Nanobody variants against a Pseudomonas STAS-like domain-containing protein

Target, the STAS-like domain-containing protein: MSIHIIRLADYTKFPSLRYKADGPSSGEQFRDDHIVPALNLHYQIIIDLNGVPGYPTSWIEEAFGGLVRVNKFKVNDLRARLLLDVADRLQEAEIWLHIEGADGDGSK

Starting binder, a 115-residue nanobody (VHH): QLQLVESGGGLVQAGGSMRLSCAASRNIATYTLGWHRQAPGKQRELVAKIIVTHTRYADSVKGRFTISRDNTKNTVYLQMNSLKVEDTAVYYCAATKFAGTPDYWGQGTQVTVSS

Predicted complex (target, then binder):
Amino acid sequence: MSIHIIRLADYTKFPSLRYKADGPSSGEQFRDDHIVPALNLHYQIIIDLNGVPGYPTSWIEEAFGGLVRVNKFKVNDLRARLLLDVADRLQEAEIWLHIEGADGDGSK
Amino acid sequence: QLQLVESGGGLVQAGGSMRLSCAASRNIATYTLGWHRQAPGKQRELVAKIIVTHTRYADSVKGRFTISRDNTKNTVYLQMNSLKVEDTAVYYCAATKFAGTPDYWGQGTQVTVSS
């Protein structure tokens, strides 16, 4: 069976801003409009982050760290449910550090 | 520990086909699996990867190569069609469970495409 895939490049070529109030293509907007609804509808999803020139740390932290910090997803649930397709292996590791680090009380 | 062993490499004429196999020592269903290659004097490059059922290919092989896996045999495959001399390289099987964990690599198998 096919797995549900969200392709960042389908929504923006220039992810750059943290908050919706800063403009379109923000990390907050990508999280709220695409990642969260997909996690609510599907047990497991792939986020394809290829096809854009880059994304700043603030965009990454808001889009992915915000899943834990704002939306209260549990880190261990995300490990099973959120899969990343990223060309740069170090970038993938950085994303997971933001997810893990967003637990505000240190609990898992 | 996961061990990976590639097989199926060898000499093939340009335009030909070849199938590489990578046998895993344990269940691979939860791993992201891939094939990489390294030509002489070049950096190792991703050829193909499979995440659950989602596949991704290098532009240079898209349409000619197909990655697949057989979970009943703990084996990942690379079907290579329409081979070109520039496909000549050592091909490596790779497996990754999560970001930040060590990758597992096979020893490599040589593919030589002659004109």
């Amino acid at each position: 069976m096919s797995i549900h895939i969200i392709r960042l490049a389908d929504y923006t070529k220039f992810p750059s801003l943290r908050y919706k109030a800063d403009g379109p293509s923000s990390g907050e907007q990508f999280r709220d409009d695409h990642i969260v609804p997909a996690l609510n509808l599907h047990y497991q999803i792939i986020i394809d982050l290829n096809g854009v020139p880059g994304y700043p740390t603030s965009w990454i932290e808001e889009a992915f760290g915000g899943l834990v910090r704002v939306n209260k997803f549990k880190v261990n649930d995300l490990r099973a449910r959120l899969l990343l397709d990223v060309a740069d292996r170090l970038q993938e590791a950085e994303i997971w550090l933001h997810i893990e680090g967003a637990d505000g009380d240190g609990s898992k | 520990q996961l061990q990976l062993v590639e097989s199926g490499g060898g000499l093939v004429q340009a335009g030909g086909s070849m199938r590489l196999s990578c046998a895993a020592s344990r269940n691979i269903a939860t791993y992201t699996l891939g094939w990489h290659r390294q030509a002489p004097g070049k950096q190792r490059e991703l050829v193909a990867k499979i995440i659950v059922t989602h596949t991704r290919y290098a532009d240079s092989v898209k349409g000619r190569f197909t990655i697949s896996r057989d979970n009943t045999k703990n084996t990942v495959y690379l079907q290579m069609n329409s081979l070109k001399v520039e496909d000549t390289a050592v091909y490596y099987c790779a497996a990754t469970k999560f970001a930040g964990t060590p990758d597992y690599w096979g020893q490599g198998t040589q593919v030589t495409v002659s004109s």

The site on the target included strand residues Ile5, Ile46, Asp48, Leu83 and Asp85, helix residues Arg79, Arg89, Ala93 and Trp96, and loop residues Ile3, Asn50 and Val86. Numbering ran sequentially along each chain, following no antibody scheme. All structures and binding outcomes here were computed, and none came from an assay.

Round 1. H54R in CDR2 vs. the running best, initially the starting design: the predicted advantage went to the running best. Neither design could be placed reliably on the target, so no contacts explained the difference.

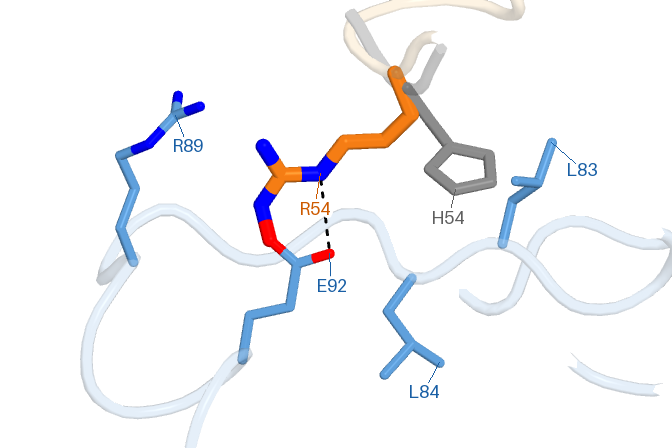
H54R near target Leu83, Leu84, Arg89 and Glu92, with the old binder laid onto the new pose (old side chain gray, new one orange, target residues blue). Here and below, any dashes link polar atoms that lie close in one sampled model; the discussion ignores those that don't recur across predictions.

Round 2. With K49F in CDR2, the predicted interaction suffered. A flexible, positive side chain became an aromatic one, but the binding position was uncertain with either.

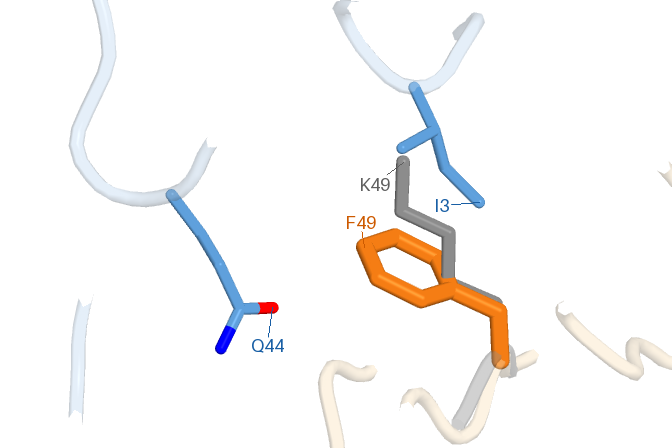
K49F near target Ile3 and Gln44, with the old binder laid onto the new pose.

Round 3. Computed scoring placed R56Y in CDR2 below the running best. The replacement traded a positive charge for a phenol ring, again without a dependable model of the complex.

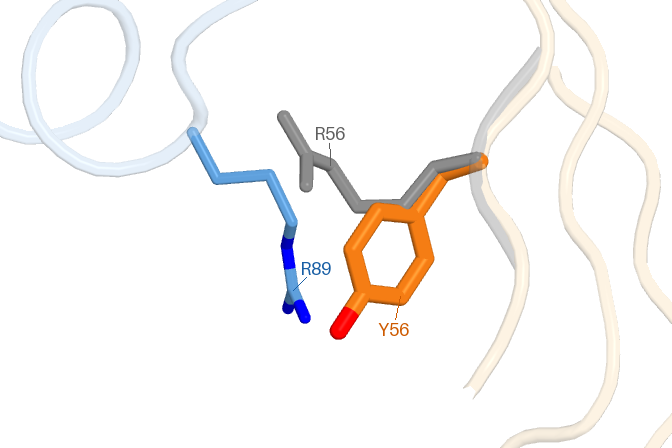
R56Y near target Arg89, with the old binder laid onto the new pose.

Round 4. I51F in CDR2 lost to the running best in predicted binding. The side chain stayed hydrophobic but grew larger and flatter, and its contacts could not be assigned before or after.

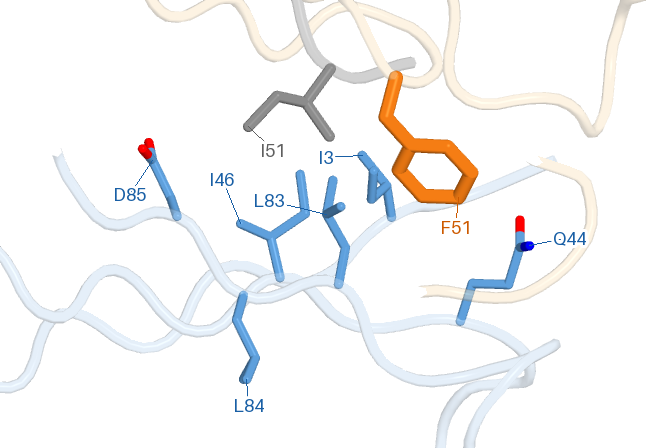
I51F with target residues including Ile46, Leu83 and Asp85.

Round 5. The modelled interaction suffered with R56N. Asparagine was shorter and uncharged, and the binder still had no settled placement. The starting design remained the running best.

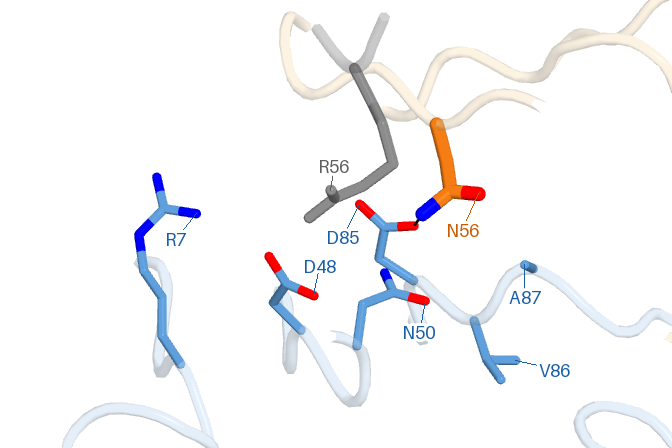
R56N with target residues including Asp48, Asn50 and Asp85.

Round 6. The prediction placed G100Y in CDR3 above the running best. The binder now took a well-defined position, with its Tyr100 lying against target Arg79, Trp96 and Glu100 and hydrogen bonding to that arginine and glutamate. A large ring in place of glycine probably supplied contact surface, and may also have restricted the loop's motion. G100Y was carried forward.

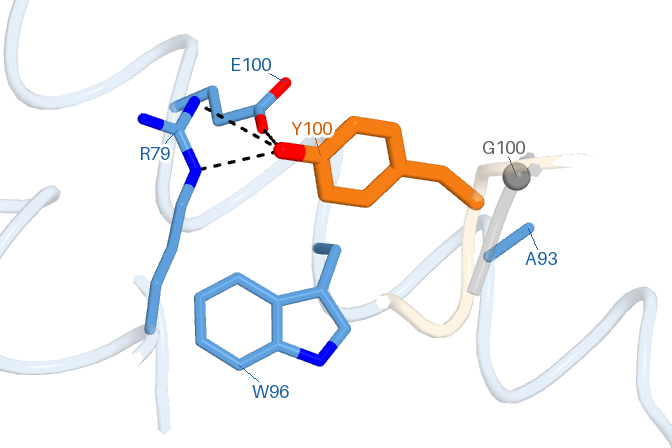
G100Y with target Arg79, Ala93, Trp96 and Glu100.

Round 7. K49E vs. the new running best: a large predicted advantage to the running best. Binder Lys49 had formed a salt bridge with target Asp85 and a hydrogen bond to the backbone of target Val86. The variant could not be positioned reliably, plausibly because glutamate removed those interactions and brought a negative charge toward Asp85.

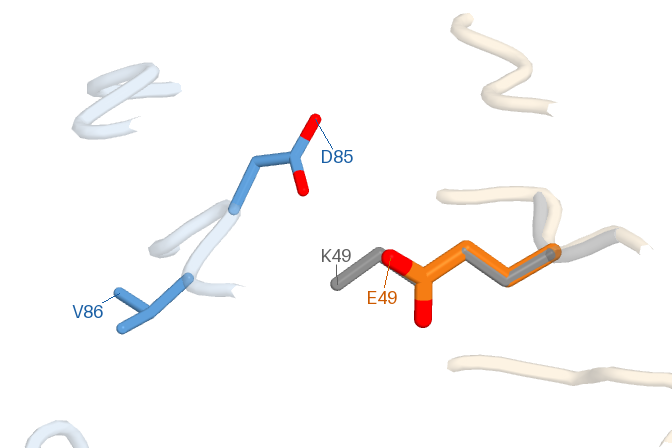
K49E near target Asp85 and Val86, with the variant laid onto the earlier design's pose.

Round 8. With R56T, the computed interaction suffered. Binder Arg56 had made salt bridges with target Asp48 and Asp85 and rested against Asn50 and Asp85, despite the nearby positive charge of target Arg7. With threonine the placement became uncertain, probably because a short, neutral side chain could not replace that charge pairing.

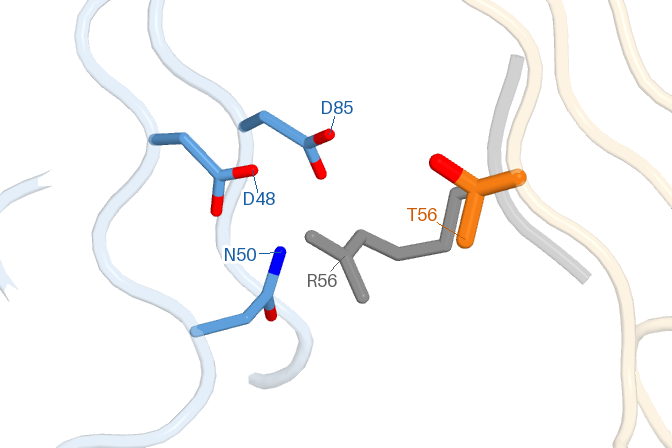
R56T with target Asp48, Asn50 and Asp85.

Round 9. R56Y, now in a binder carrying Tyr100, was predicted to fall far below the running best. No trustworthy binding position remained. Tyrosine offered bulk and a hydroxyl but no positive charge for target Asp48 and Asp85, suggesting that filling the space was not enough.

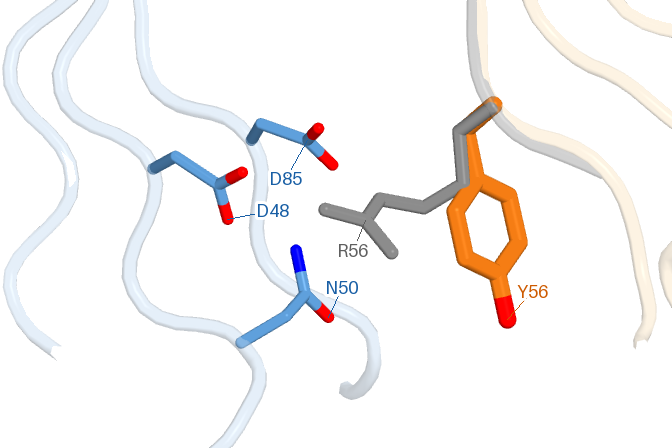
R56Y near target Asp48, Asn50 and Asp85, with the variant laid onto the earlier design's pose.

Round 10. T101V in CDR3 vs. the running best: roughly a tie in predicted binding. Threonine and the similarly shaped valine both only grazed target Arg89, so the hydroxyl seemed to matter little. Nearby, binder Ala99 gained contact with target Ala93 and lost its backbone hydrogen bond to Arg89. The running best kept Thr101.

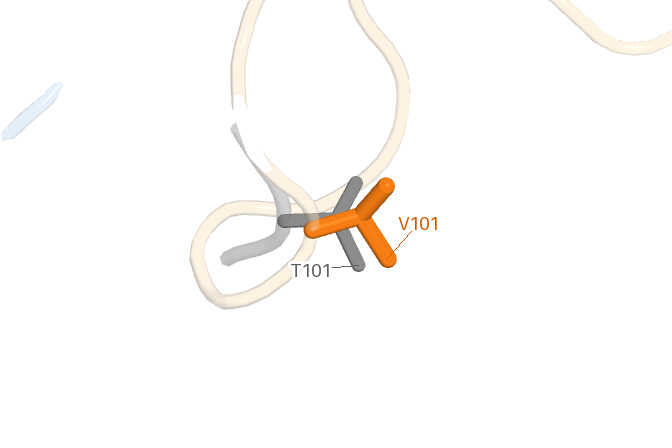
T101V, with no target residue close enough to draw.

Round 11. The predicted interaction suffered greatly with R56G. Glycine left no side chain to reach target Asp48, Asn50 or Asp85, and the complex became ill-defined. Extra backbone flexibility may have added to the cost of losing the salt bridges.

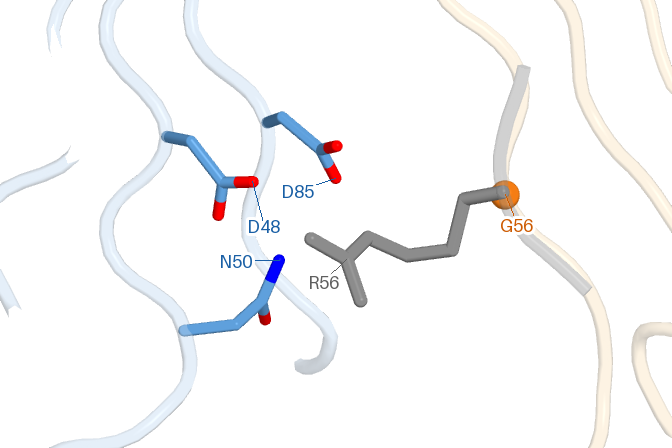
R56G with target Asp48, Asn50 and Asp85.

Round 12. Computed scoring put H54I far below the running best. Binder His54 had sat against target Ile5 and Ile46 while hydrogen bonding to Asp85, whereas the variant's contacts were unresolved. Isoleucine's side chain could not make that bond, and arginine, which could, had also lost in round 1. The position therefore seemed to suit histidine's combination of a compact ring and polarity.

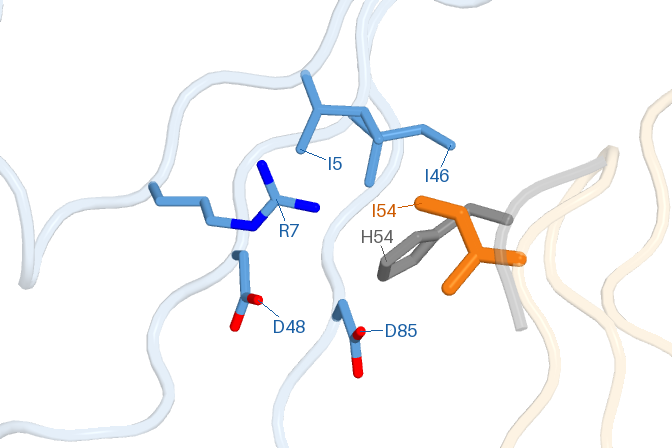
H54I with target Ile5, Arg7, Ile46, Asp48 and Asp85.

Round 13. R56L vs. the running best: the running best led by a wide predicted margin. Leucine could mimic arginine's hydrocarbon stem but not its charged tip, and the binder lost its defined position. Like the other replacements here, it pointed to a need for charge pairing with target Asp48 and Asp85.

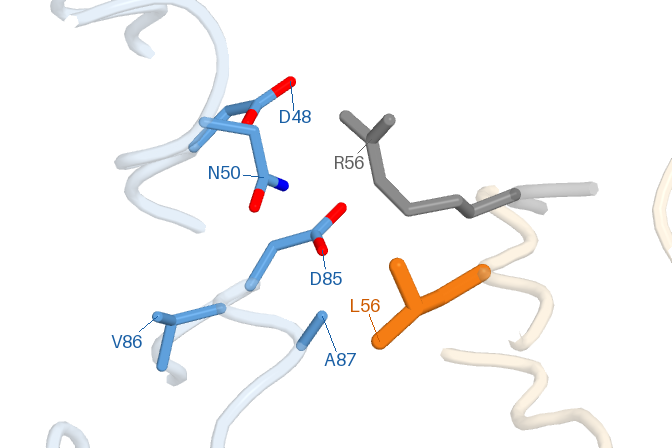
R56L with target residues including Asp48, Asn50 and Asp85.

Round 14. With P102R in CDR3, the modelled interaction benefited greatly. Neither proline nor arginine touched the target consistently, so direct contacts did not explain the gain. Elsewhere, binder Thr96 gained a hydrogen bond to target Arg89, binder Phe98 shifted from target Arg79 to Leu83, and binder Ala99 settled against Arg79. Hydrogen bonds were lost between binder Lys49 and the target's Val86 backbone, and between the binder's Ala99 backbone and target Arg89. Removing proline's backbone constraint may have let CDR3 fit better. P102R was carried forward alongside G100Y.

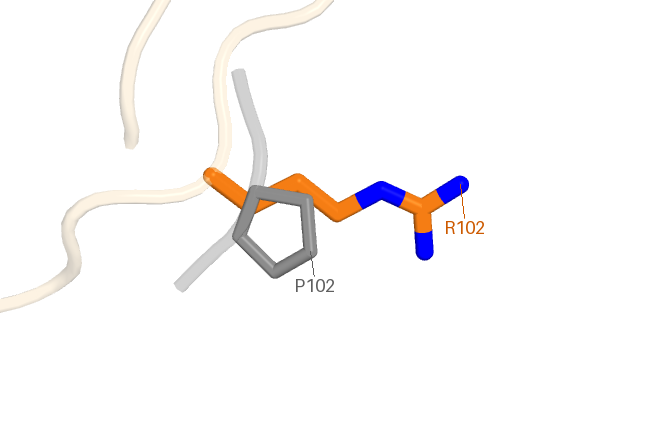
P102R, with no target residue close enough to draw.

Round 15. The prediction placed I51L far below the running best. Binder Ile51 had nestled against target Ile46, Leu83 and Asp85, while the leucine variant had no reliable placement. Since the two side chains matched in size but branched differently, shape appeared to matter beyond hydrophobicity, consistent with phenylalanine's loss in round 4.

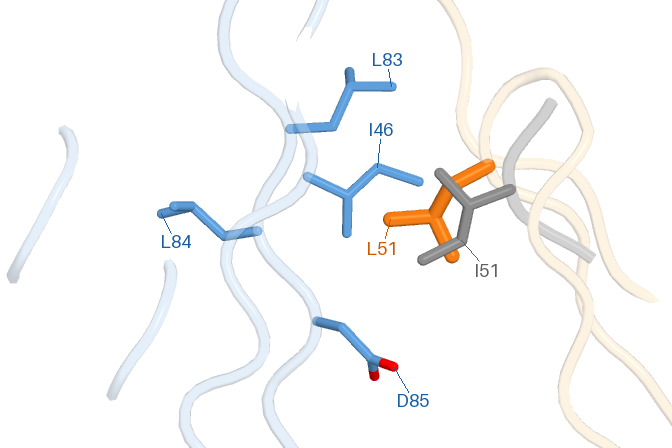
I51L with target Ile46, Leu83, Leu84 and Asp85.

Round 16. Y100F vs. the running best: about even in predicted binding. By this stage binder Tyr100 only brushed target Arg79 and Glu92, and phenylalanine kept just a faint contact with Glu92. The hydroxyl thus seemed dispensable in this version of the loop. Tyr100 was retained.

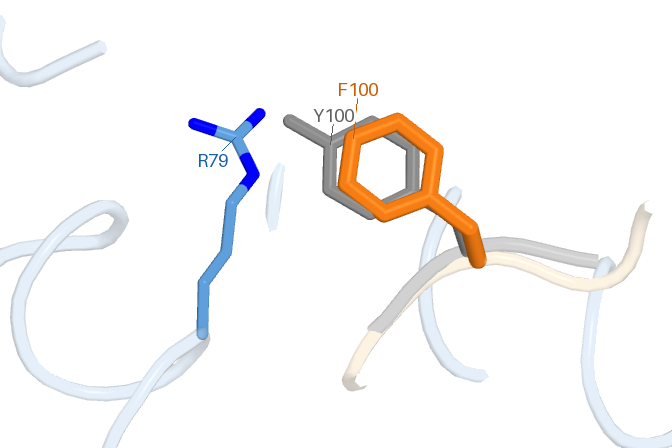
Y100F with target Arg79.

Round 17. The computed interaction benefited from A99G in CDR3. Binder Ala99 had leaned on target Arg79 and Trp96, whereas glycine made a backbone hydrogen bond to Arg79. Binder Thr101 also gained a backbone hydrogen bond to target Arg89 while giving up packing against Arg89 and Glu92. Losing the methyl group perhaps freed the main chain to turn toward these arginines. A99G was carried forward.

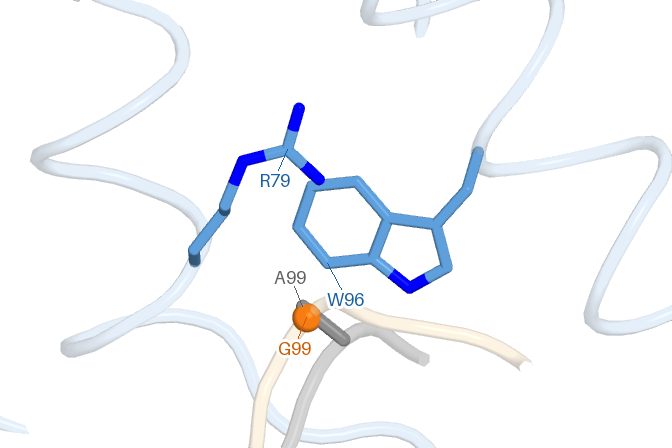
A99G with target Arg79 and Trp96.

The best design overall combined A99G, G100Y and P102R and ranked far above the start in predicted binding, with a confidently modelled interface: QLQLVESGGGLVQAGGSMRLSCAASRNIATYTLGWHRQAPGKQRELVAKIIVTHTRYADSVKGRFTISRDNTKNTVYLQMNSLKVEDTAVYYCAATKFGYTRDYWGQGTQVTVSS

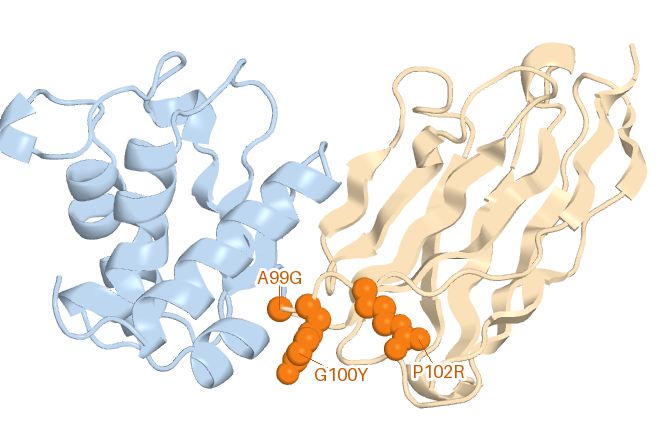
The whole final complex, with the target pale blue, the binder pale orange and the side chains that differ from the start as orange spheres.

Against the target's strands, the predictions favored a CDR2 combining positive charge with closely fitted shape. Binder Lys49 paired with target Asp85, and binder Arg56 with Asp48 and Asp85. The binder's β-branched Ile51 covered target Ile46 and Leu83, while its His54 both contacted target Ile5 and Ile46 and hydrogen bonded to Asp85. Binder Val52 lay against target Ile3 but was never varied.

Toward the helices, the predictions favored a CDR3 able to engage target Arg79 and Arg89, with glycine at 99, an aromatic ring at 100 and arginine rather than proline at 102. Binder Gly99 and Tyr100 met Arg79. Binder Thr96, the Thr101 backbone and the negatively charged Asp103 held Arg89, while binder Phe98 rested on target Leu83, although positions 96, 98 and 103 went untested. The changes to avoid, on these predictions, were neutral residues at binder position 56, glutamate or phenylalanine at 49, leucine or phenylalanine at 51, and isoleucine or arginine at 54.